# Designing a minibinder against a CcdB family protein

The target was a CcdB family protein from Alphaproteobacteria, possibly a single domain of the full protein.

Target sequence: MAQYDVWALTEGDWVVDVQSDLLEPANTRVVVPLIAPDPAGRTLQRLNPILKVEADRLLLATQLIGAVRRSDLKRKIGSVSDQADAITAALDMLITGF

The starting binder was a helical minibinder of 91 residues: SSLREKLEELQEELKENGASKRDRFLAIANFAKENGFGENFHVAFFVYAVNNRDKFSKEDREDFVKAMKSFDFPDEDAKELVELIIEKLKS

The two are predicted to dock like this:
């Protein structure tokens, strides 16, 4: 498994793996949920970018970042490594406010 | 006011005071610890430090390790990840 892989969890929720490749051996993966964008939503922010995942457009819920076990990552959906800049900017905003 | 709003206020204050990137990192980590963000948020926070380790001095990374060791990590899988993070930051 690699950084920026997208996984479906046991309950079908999708997450993006943001774990450094230097930390690949760990039994824990740090992930950010991907959720449906709110059609009435506004607050266009670098913090919550919309990502293209296969045929879907999903919101990166950066504030809900957390850790899951490797065993919770049930099915690989794909990779969003081609959108890494947006994910990196969101993490920068969350962690440093810049 | 929500905890998110308080975090945004802290971030803006740090920006106005000209806080360095390392000082902002440490201040926000401490804020998250003191205000009871989700159990694994702190681990995710320090994974960011590993992702960006080339942007921090060795002295900065030593300070991050010290700060990380002050956190309580009751989840054994999280403790194992934290030990690996510490190893990678010290190198």
């Amino acid at each position: 498994m690699a950084q920026y892989d997208v996984w479906a969890l046991t309950e079908g929720d999708w997450v993006v793996d943001v774990q450094s490749d230097l930390l690949e051996p760990a039994n824990t993966r740090v992930v950010v949920p991907l959720i449906a964008p709110d059609p009435a939503g506004r607050t266009l922010q670098r913090l919550n970018p919309i990502l293209k995942v296969e045929a879907d457009r999903l919101l990166l819920a950066t504030q809900l970042i957390g850790a899951v076990r490797r065993s919770d990552l049930k099915r690989k959906i794909g990779s969003v490594s081609d959108q890494a800049d947006a994910i990196t900017a969101a993490l920068d905003m969350l962690i440093t406010g810049f | 006011s929500s905890l998110r709003e308080k975090l945004e206020e802290l971030q803006e204050e740090l920006k106005e005071n000209g806080a360095s990137k390392r000082d902002r990192f440490l201040a926000i980590a401490n804020f998250a610890k003191e205000n009871g963000f989700g159990e694994n948020f702190h681990v995710a926070f320090f994974v960011y430090a590993v992702n960006n380790r080339d942007k921090f001095s060795k002295e900065d990374r030593e300070d991050f390790v010290k700060a990380m060791k002050s956190f309580d990590f009751p989840d054994e899988d999280a403790k194992e990840l934290v030990e690996l993070i510490i190893e990678k930051l010290k190198s």

The site spanned the target's C-terminal helix and tail (Leu91 to Phe98), a loop and strand running from Val18 to Val30, and a stretch from Ile65 to Arg69. All structures and changes in binding described here came from computation on predicted interfaces, and none was measured. Each design added swaps to the working design, the best binder up to that point, and was compared with it.

## Design 1: Arg4His and Asp77Ser

Arg4His with Asp77Ser probably made no real difference to predicted affinity. In binder helix 1, His4 lay against target Gln63 as arginine had. In helix 5, Ser77 gave up aspartate's hydrogen bond to target Asn27 and salt bridge to Arg69, suggesting that these were dispensable or offset by shifts elsewhere. Neither swap was kept.

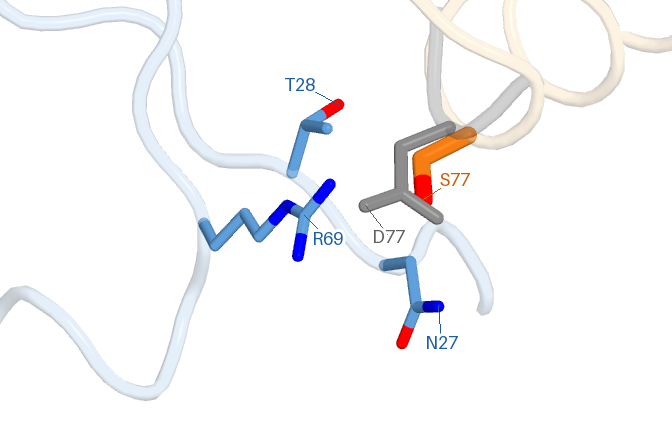
Asp77Ser near target Asn27, Thr28 and Arg69, with the old side chain gray, the new one orange and target residues blue. Dashes in these pictures mark polar contacts in a single prediction; the text follows the consensus of the predictions, so the two can differ.

## Design 2: Tyr48Lys and Ile85Thr

The Tyr48Lys and Ile85Thr variant was predicted to bind less readily than the working design. Tyr48, in binder helix 3, had packed along the target's C-terminal helix and hydrogen-bonded to Asp92, while Ile85 in helix 5 had touched target Leu23. The variant could not be placed reliably, so lost hydrophobic packing was only a plausible cause.

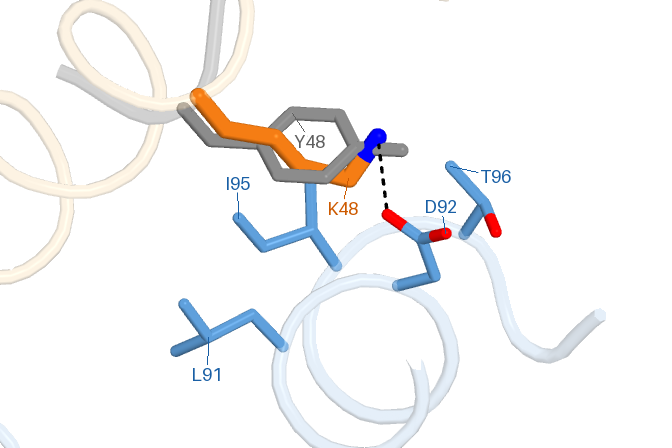
Tyr48Lys beside target Leu91, Asp92, Ile95 and Thr96.

## Design 3: Gln11Ser and Val47Phe

With Gln11Ser and Val47Phe, modelled binding dropped. Gln11 in binder helix 1 had hydrogen-bonded to the backbone of target Leu94, and Val47 in helix 3 had rested on target Leu23 and Val30. The new arrangement was uncertain; serine may have been too short, or phenylalanine too bulky.

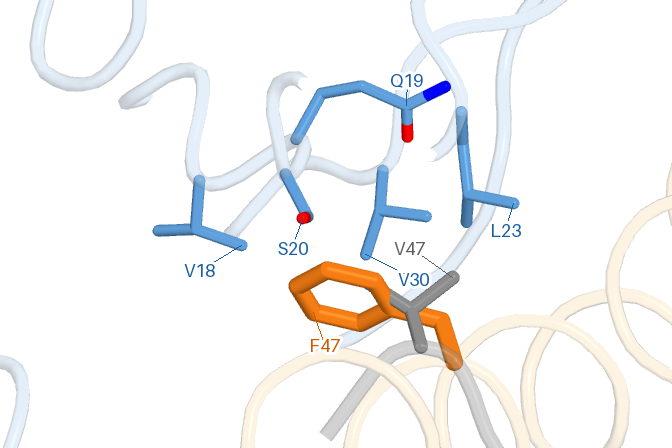
Val47Phe among target Gln19, Leu23 and Val30.

## Design 4: Ile28Lys and Arg53Tyr

For Ile28Lys with Arg53Tyr, computed affinity was lower. Ile28 in binder helix 2 had packed against target Ile95 and Thr96, whereas Arg53 in helix 3 had only grazed target Leu22. No dependable complex emerged. A charge on that nonpolar patch could have been costly, but the swaps were not separated.

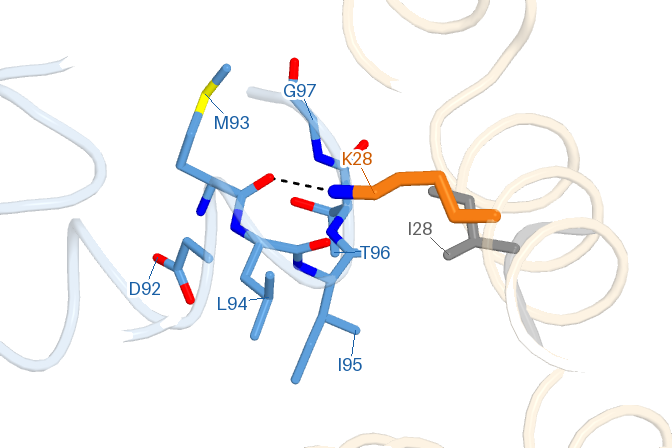
Ile28Lys beside target residues Asp92 to Gly97.

## Design 5: Phe41Leu

Predicted binding by the Phe41Leu variant trailed that of the working design. The ring, in binder helix 3, had lain against target Ile65. Leucine's contacts could not be established, but the loss suggested that this spot needed the ring's size or shape as well as its hydrophobicity.

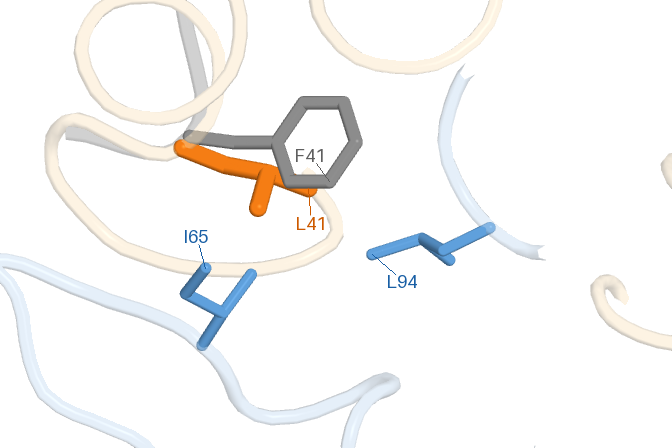
Phe41Leu near target Ile65 and Leu94.

## Design 6: Leu81Phe

Leu81Phe probably cost affinity, according to the prediction. Leu81 in binder helix 5 had touched target Ala26, and the variant had no well-defined placement. A large, rigid ring may have fitted poorly against this target loop.

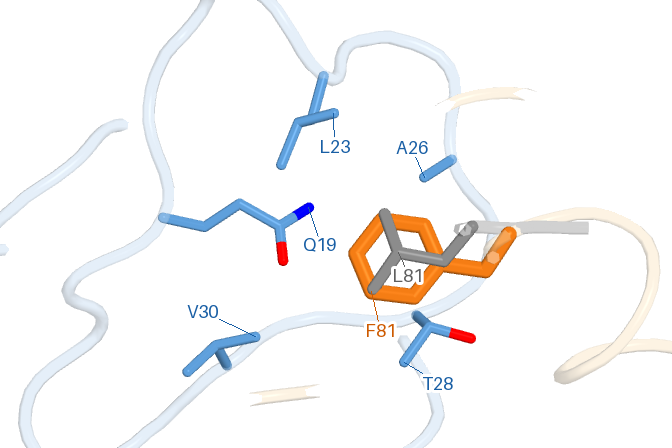
Leu81Phe near target Leu23, Ala26 and Thr28.

## Design 7: Gln11Lys and Leu81Asp

The Gln11Lys and Leu81Asp variant was expected to bind more readily than the working design. Binder Lys11 stayed against target Gly97, with its hydrogen bond moving from the backbone of Leu94 to that of Met93. Binder Asp81 kept leucine's contact with target Ala26 and added hydrogen bonds to the backbone of Asn27 and Thr28 and to the Thr28 side chain. Binder Glu80 also bonded to target Asn27. A carboxylate plausibly suited the loop's amide and hydroxyl donors. Both swaps were carried forward.

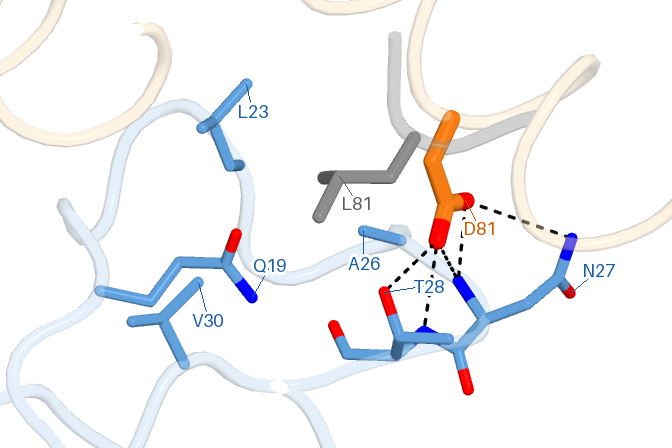
Leu81Asp beside target Ala26, Asn27 and Thr28.

## Design 8: Ala19Met and Arg24Trp

After Ala19Met and Arg24Trp, binding fell in the model. Binder loop residue 19 lost its faint contact with target Phe98. In helix 2, Arg24 had lain on target Thr96 and Phe98; tryptophan instead covered Ile95 to Gly97 and bonded to their backbone. Binder Lys11 and Ile28 lost packing on the same stretch, so the large ring may have displaced useful neighbours.

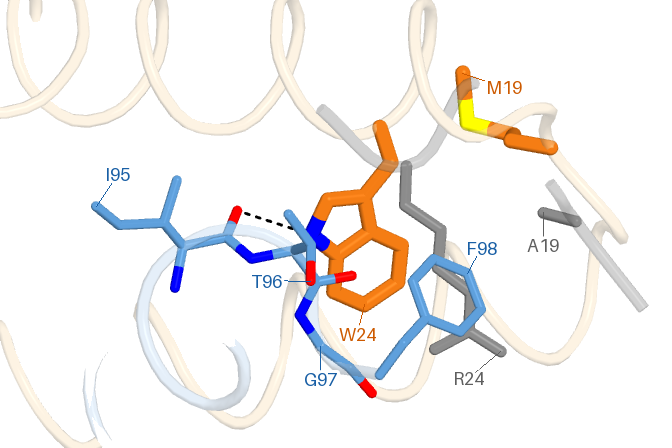
Arg24Trp and Ala19Met near target residues Ile95 to Phe98.

## Design 9: Tyr48Phe

For Tyr48Phe, predicted affinity was lower than the working design's. The ring retained tyrosine's packing on target Asp92, Ile95 and Thr96 and added Leu91, so the contacts did not explain the loss. The hydroxyl may have mattered: tyrosine had hydrogen-bonded to target Asp92 at the start, although not in this working design.

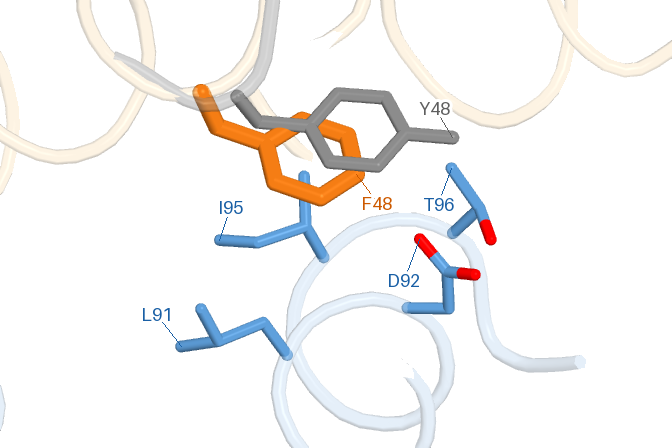
Tyr48Phe with target Leu91, Asp92, Ile95 and Thr96.

## Design 10: Asp81Leu

Computed binding by the Asp81Leu variant fell behind that of the working design. Leucine touched target Leu23 and Ala26 but lost the hydrogen bonds to Asn27 and Thr28. Because binder Lys11 remained, this reversal isolated a contribution from Asp81.

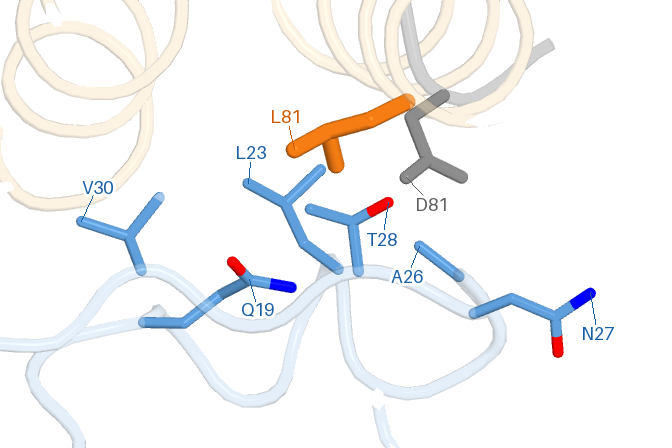
Asp81Leu near target Leu23, Ala26, Asn27 and Thr28.

## Design 11: Asp77Ser and Asp81Glu

Asp77Ser with Asp81Glu brought a large predicted loss in affinity. Binder Asp77 had formed a salt bridge with target Arg69, and Asp81 had bonded to target Asn27 and Thr28. The resulting geometry was unclear, but disturbing both may have loosened helix 5.

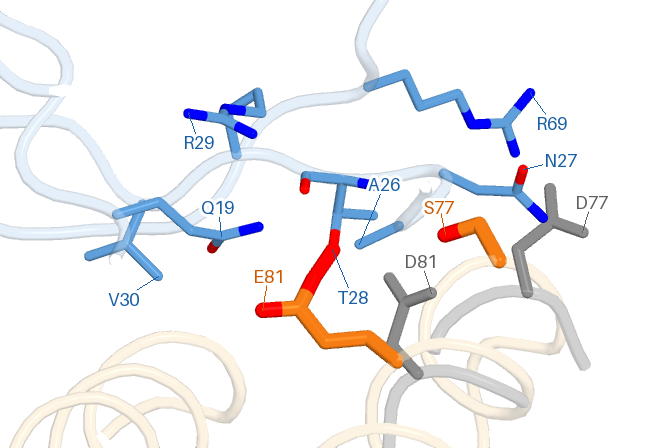
Asp81Glu and Asp77Ser near target Asn27, Thr28 and Arg69.

## Design 12: Phe41Val and Asp81Gly

The Phe41Val and Asp81Gly variant was predicted to bind far less readily. Binder Phe41 had packed against target Ile65 and Leu94, and glycine left no side chain to bond with target Asn27 and Thr28. With no trustworthy structure, the loss could not be divided among reduced packing, missing bonds and glycine's tendency to weaken helices.

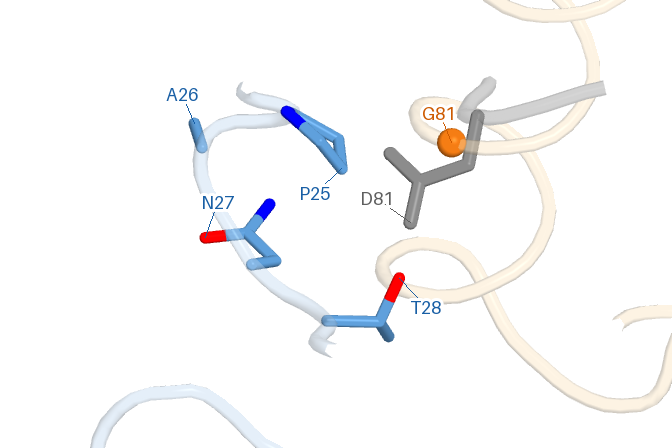
Asp81Gly beside target residues Pro25 to Thr28.

## Design 13: Asp81Glu

With Asp81Glu alone, modelled binding dropped. Glutamate hydrogen-bonded to target Gln19 and Thr28 but lost aspartate's bonds to the backbone of Asn27 and Thr28. The charge was unchanged, so the extra methylene probably carried the carboxylate out of position.

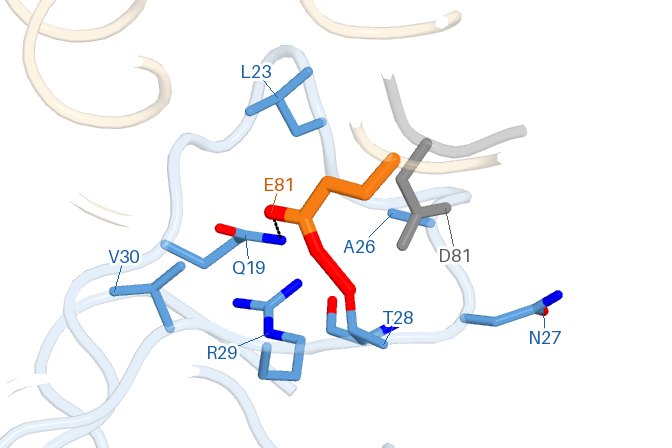
Asp81Glu near target Gln19, Asn27 and Thr28.

## Design 14: Asn40Ser

For Asn40Ser, computed affinity was much higher. Asn40 in binder helix 3 had simply rested on target Gly66 and Ala67. Serine hydrogen-bonded to the Ala67 backbone through both its hydroxyl and its own backbone. Binder Val43 also reached Ala67, and binder Lys21 and Arg24 gained contacts with target Thr96, though Phe41 left target Leu94. The shorter side chain likely let the helix settle closer to the target strand. Ser40 joined the working design.

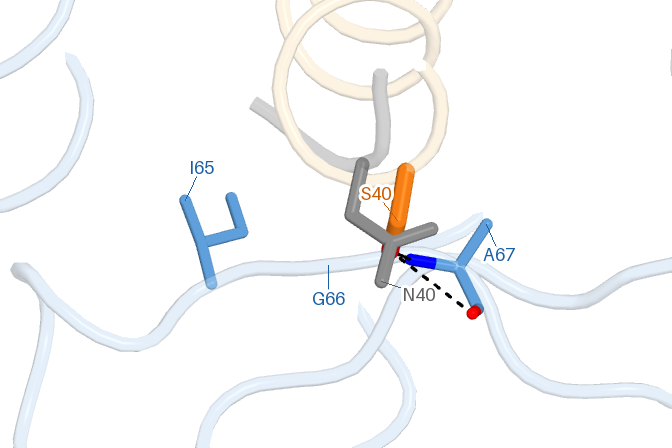
Asn40Ser beside target Ile65, Gly66 and Ala67.

## Design 15: Tyr48Ser and Asp75His

Predicted binding by the Tyr48Ser and Asp75His variant lagged far behind that of the working design. Binder Tyr48 had packed along the target helix and bonded to its Asp92, while binder loop residue Asp75 had paired with target Arg69. The new interface was unresolved; losing either the ring or the salt bridge could have contributed.

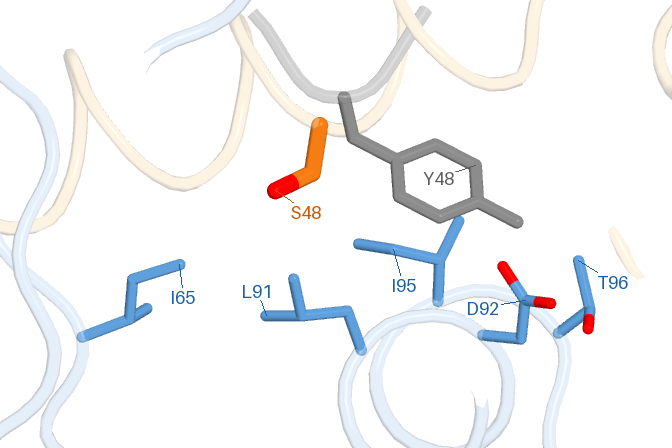
Tyr48Ser near target Ile65, Leu91, Asp92 and Ile95.

## Design 16: Arg4Lys and Phe45Ile

Arg4Lys with Phe45Ile gave a probable gain in predicted affinity. Binder residue 4 had no lasting target contact before or after. In helix 3, Ile45 only brushed target Ile95, where phenylalanine had packed, and binder Ile28 now met Ile95 instead. The smaller residue may have made room for its neighbour, but neither swap was tested alone. Both were kept.

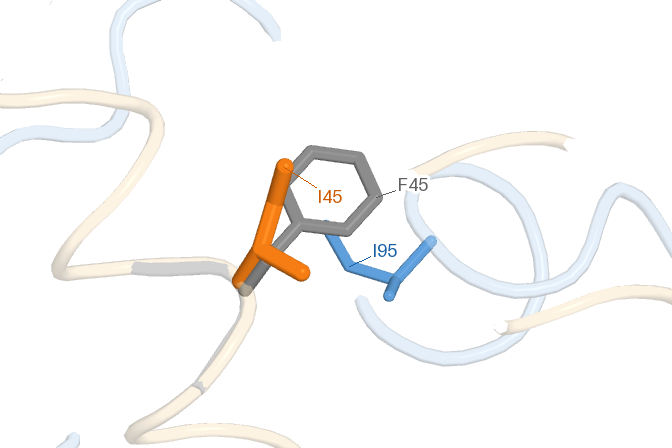
Phe45Ile beside target Ile95.

## Design 17: Asp77Ser

The Asp77Ser variant was expected to bind about as readily as the working design. Serine lost aspartate's packing on target Asn27 but kept the hydrogen bond to it through the binder backbone, which may explain why the side chain mattered little. Asp77 stayed.

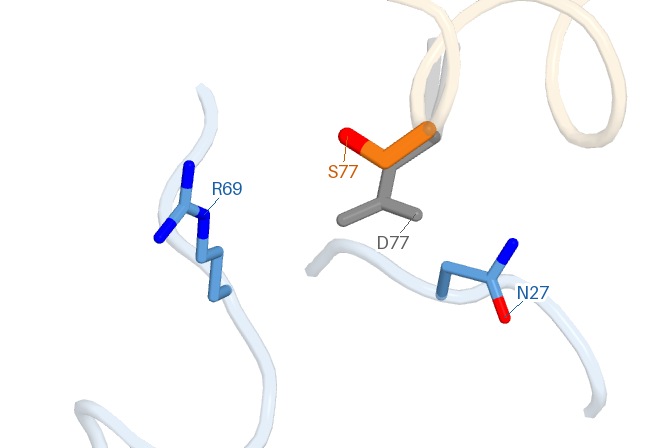
Asp77Ser with target Asn27 and Arg69.

## Design 18: Tyr48Arg and Leu84Phe

With Tyr48Arg and Leu84Phe, modelled binding fell sharply. Binder Tyr48 had covered the target helix around Asp92 and Ile95, and Leu84 in helix 5 had nestled against target Leu23, Pro25 and Ala26. No convincing binding mode emerged. Arginine may have replaced the ring poorly, or phenylalanine may have crowded the loop.

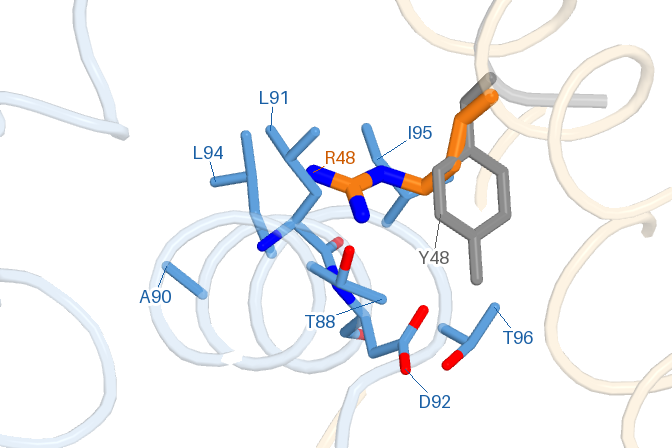
Tyr48Arg, with the variant laid onto the earlier design's pose, near target Leu91, Asp92, Ile95 and Thr96.

## The final design

The best design carried Arg4Lys, Gln11Lys, Asn40Ser, Phe45Ile and Leu81Asp. Its predicted binding was far better than the starting binder's, and its interface was modelled with confidence.

Final sequence: SSLKEKLEELKEELKENGASKRDRFLAIANFAKENGFGESFHVAIFVYAVNNRDKFSKEDREDFVKAMKSFDFPDEDAKEDVELIIEKLKS

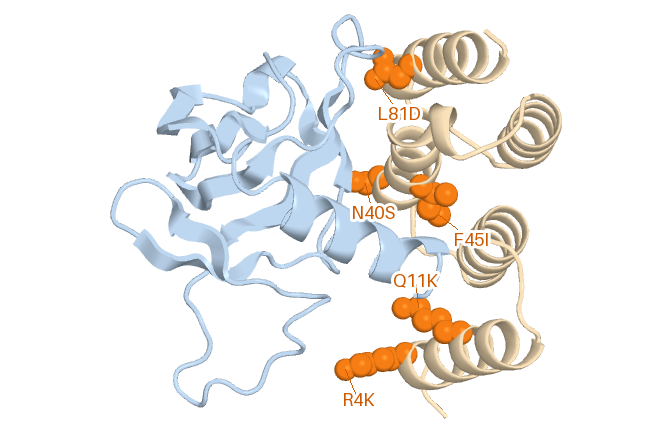
The whole final complex, with the target pale blue, the binder pale orange and side chains that differ from the start as orange spheres.

## What this target wanted from a binder

The predictions favored short polar side chains that hydrogen-bonded to the target backbone: serine at binder position 40 against target Ala67, and aspartate at binder position 81 against target Asn27 and Thr28. Both length and chemistry seemed to matter at 81, where glutamate and leucine fell short of aspartate, and phenylalanine fell short of leucine.

They also favored keeping binder Phe41 on target Ile65, and binder Tyr48 on the target helix at Asp92 and Ile95. Even conservative swaps at these positions lowered predicted affinity. Binder Ile28 on target Ile95, and binder Val47, Leu84 and Ile85 around target Leu23, supplied aliphatic packing. Charge, polarity or added bulk at those positions looked best avoided, as did tryptophan at binder position 24, although that evidence came only from paired swaps.

Binder position 45 did not appear to need a ring, and position 77 tolerated serine except when combined with Asp81Glu.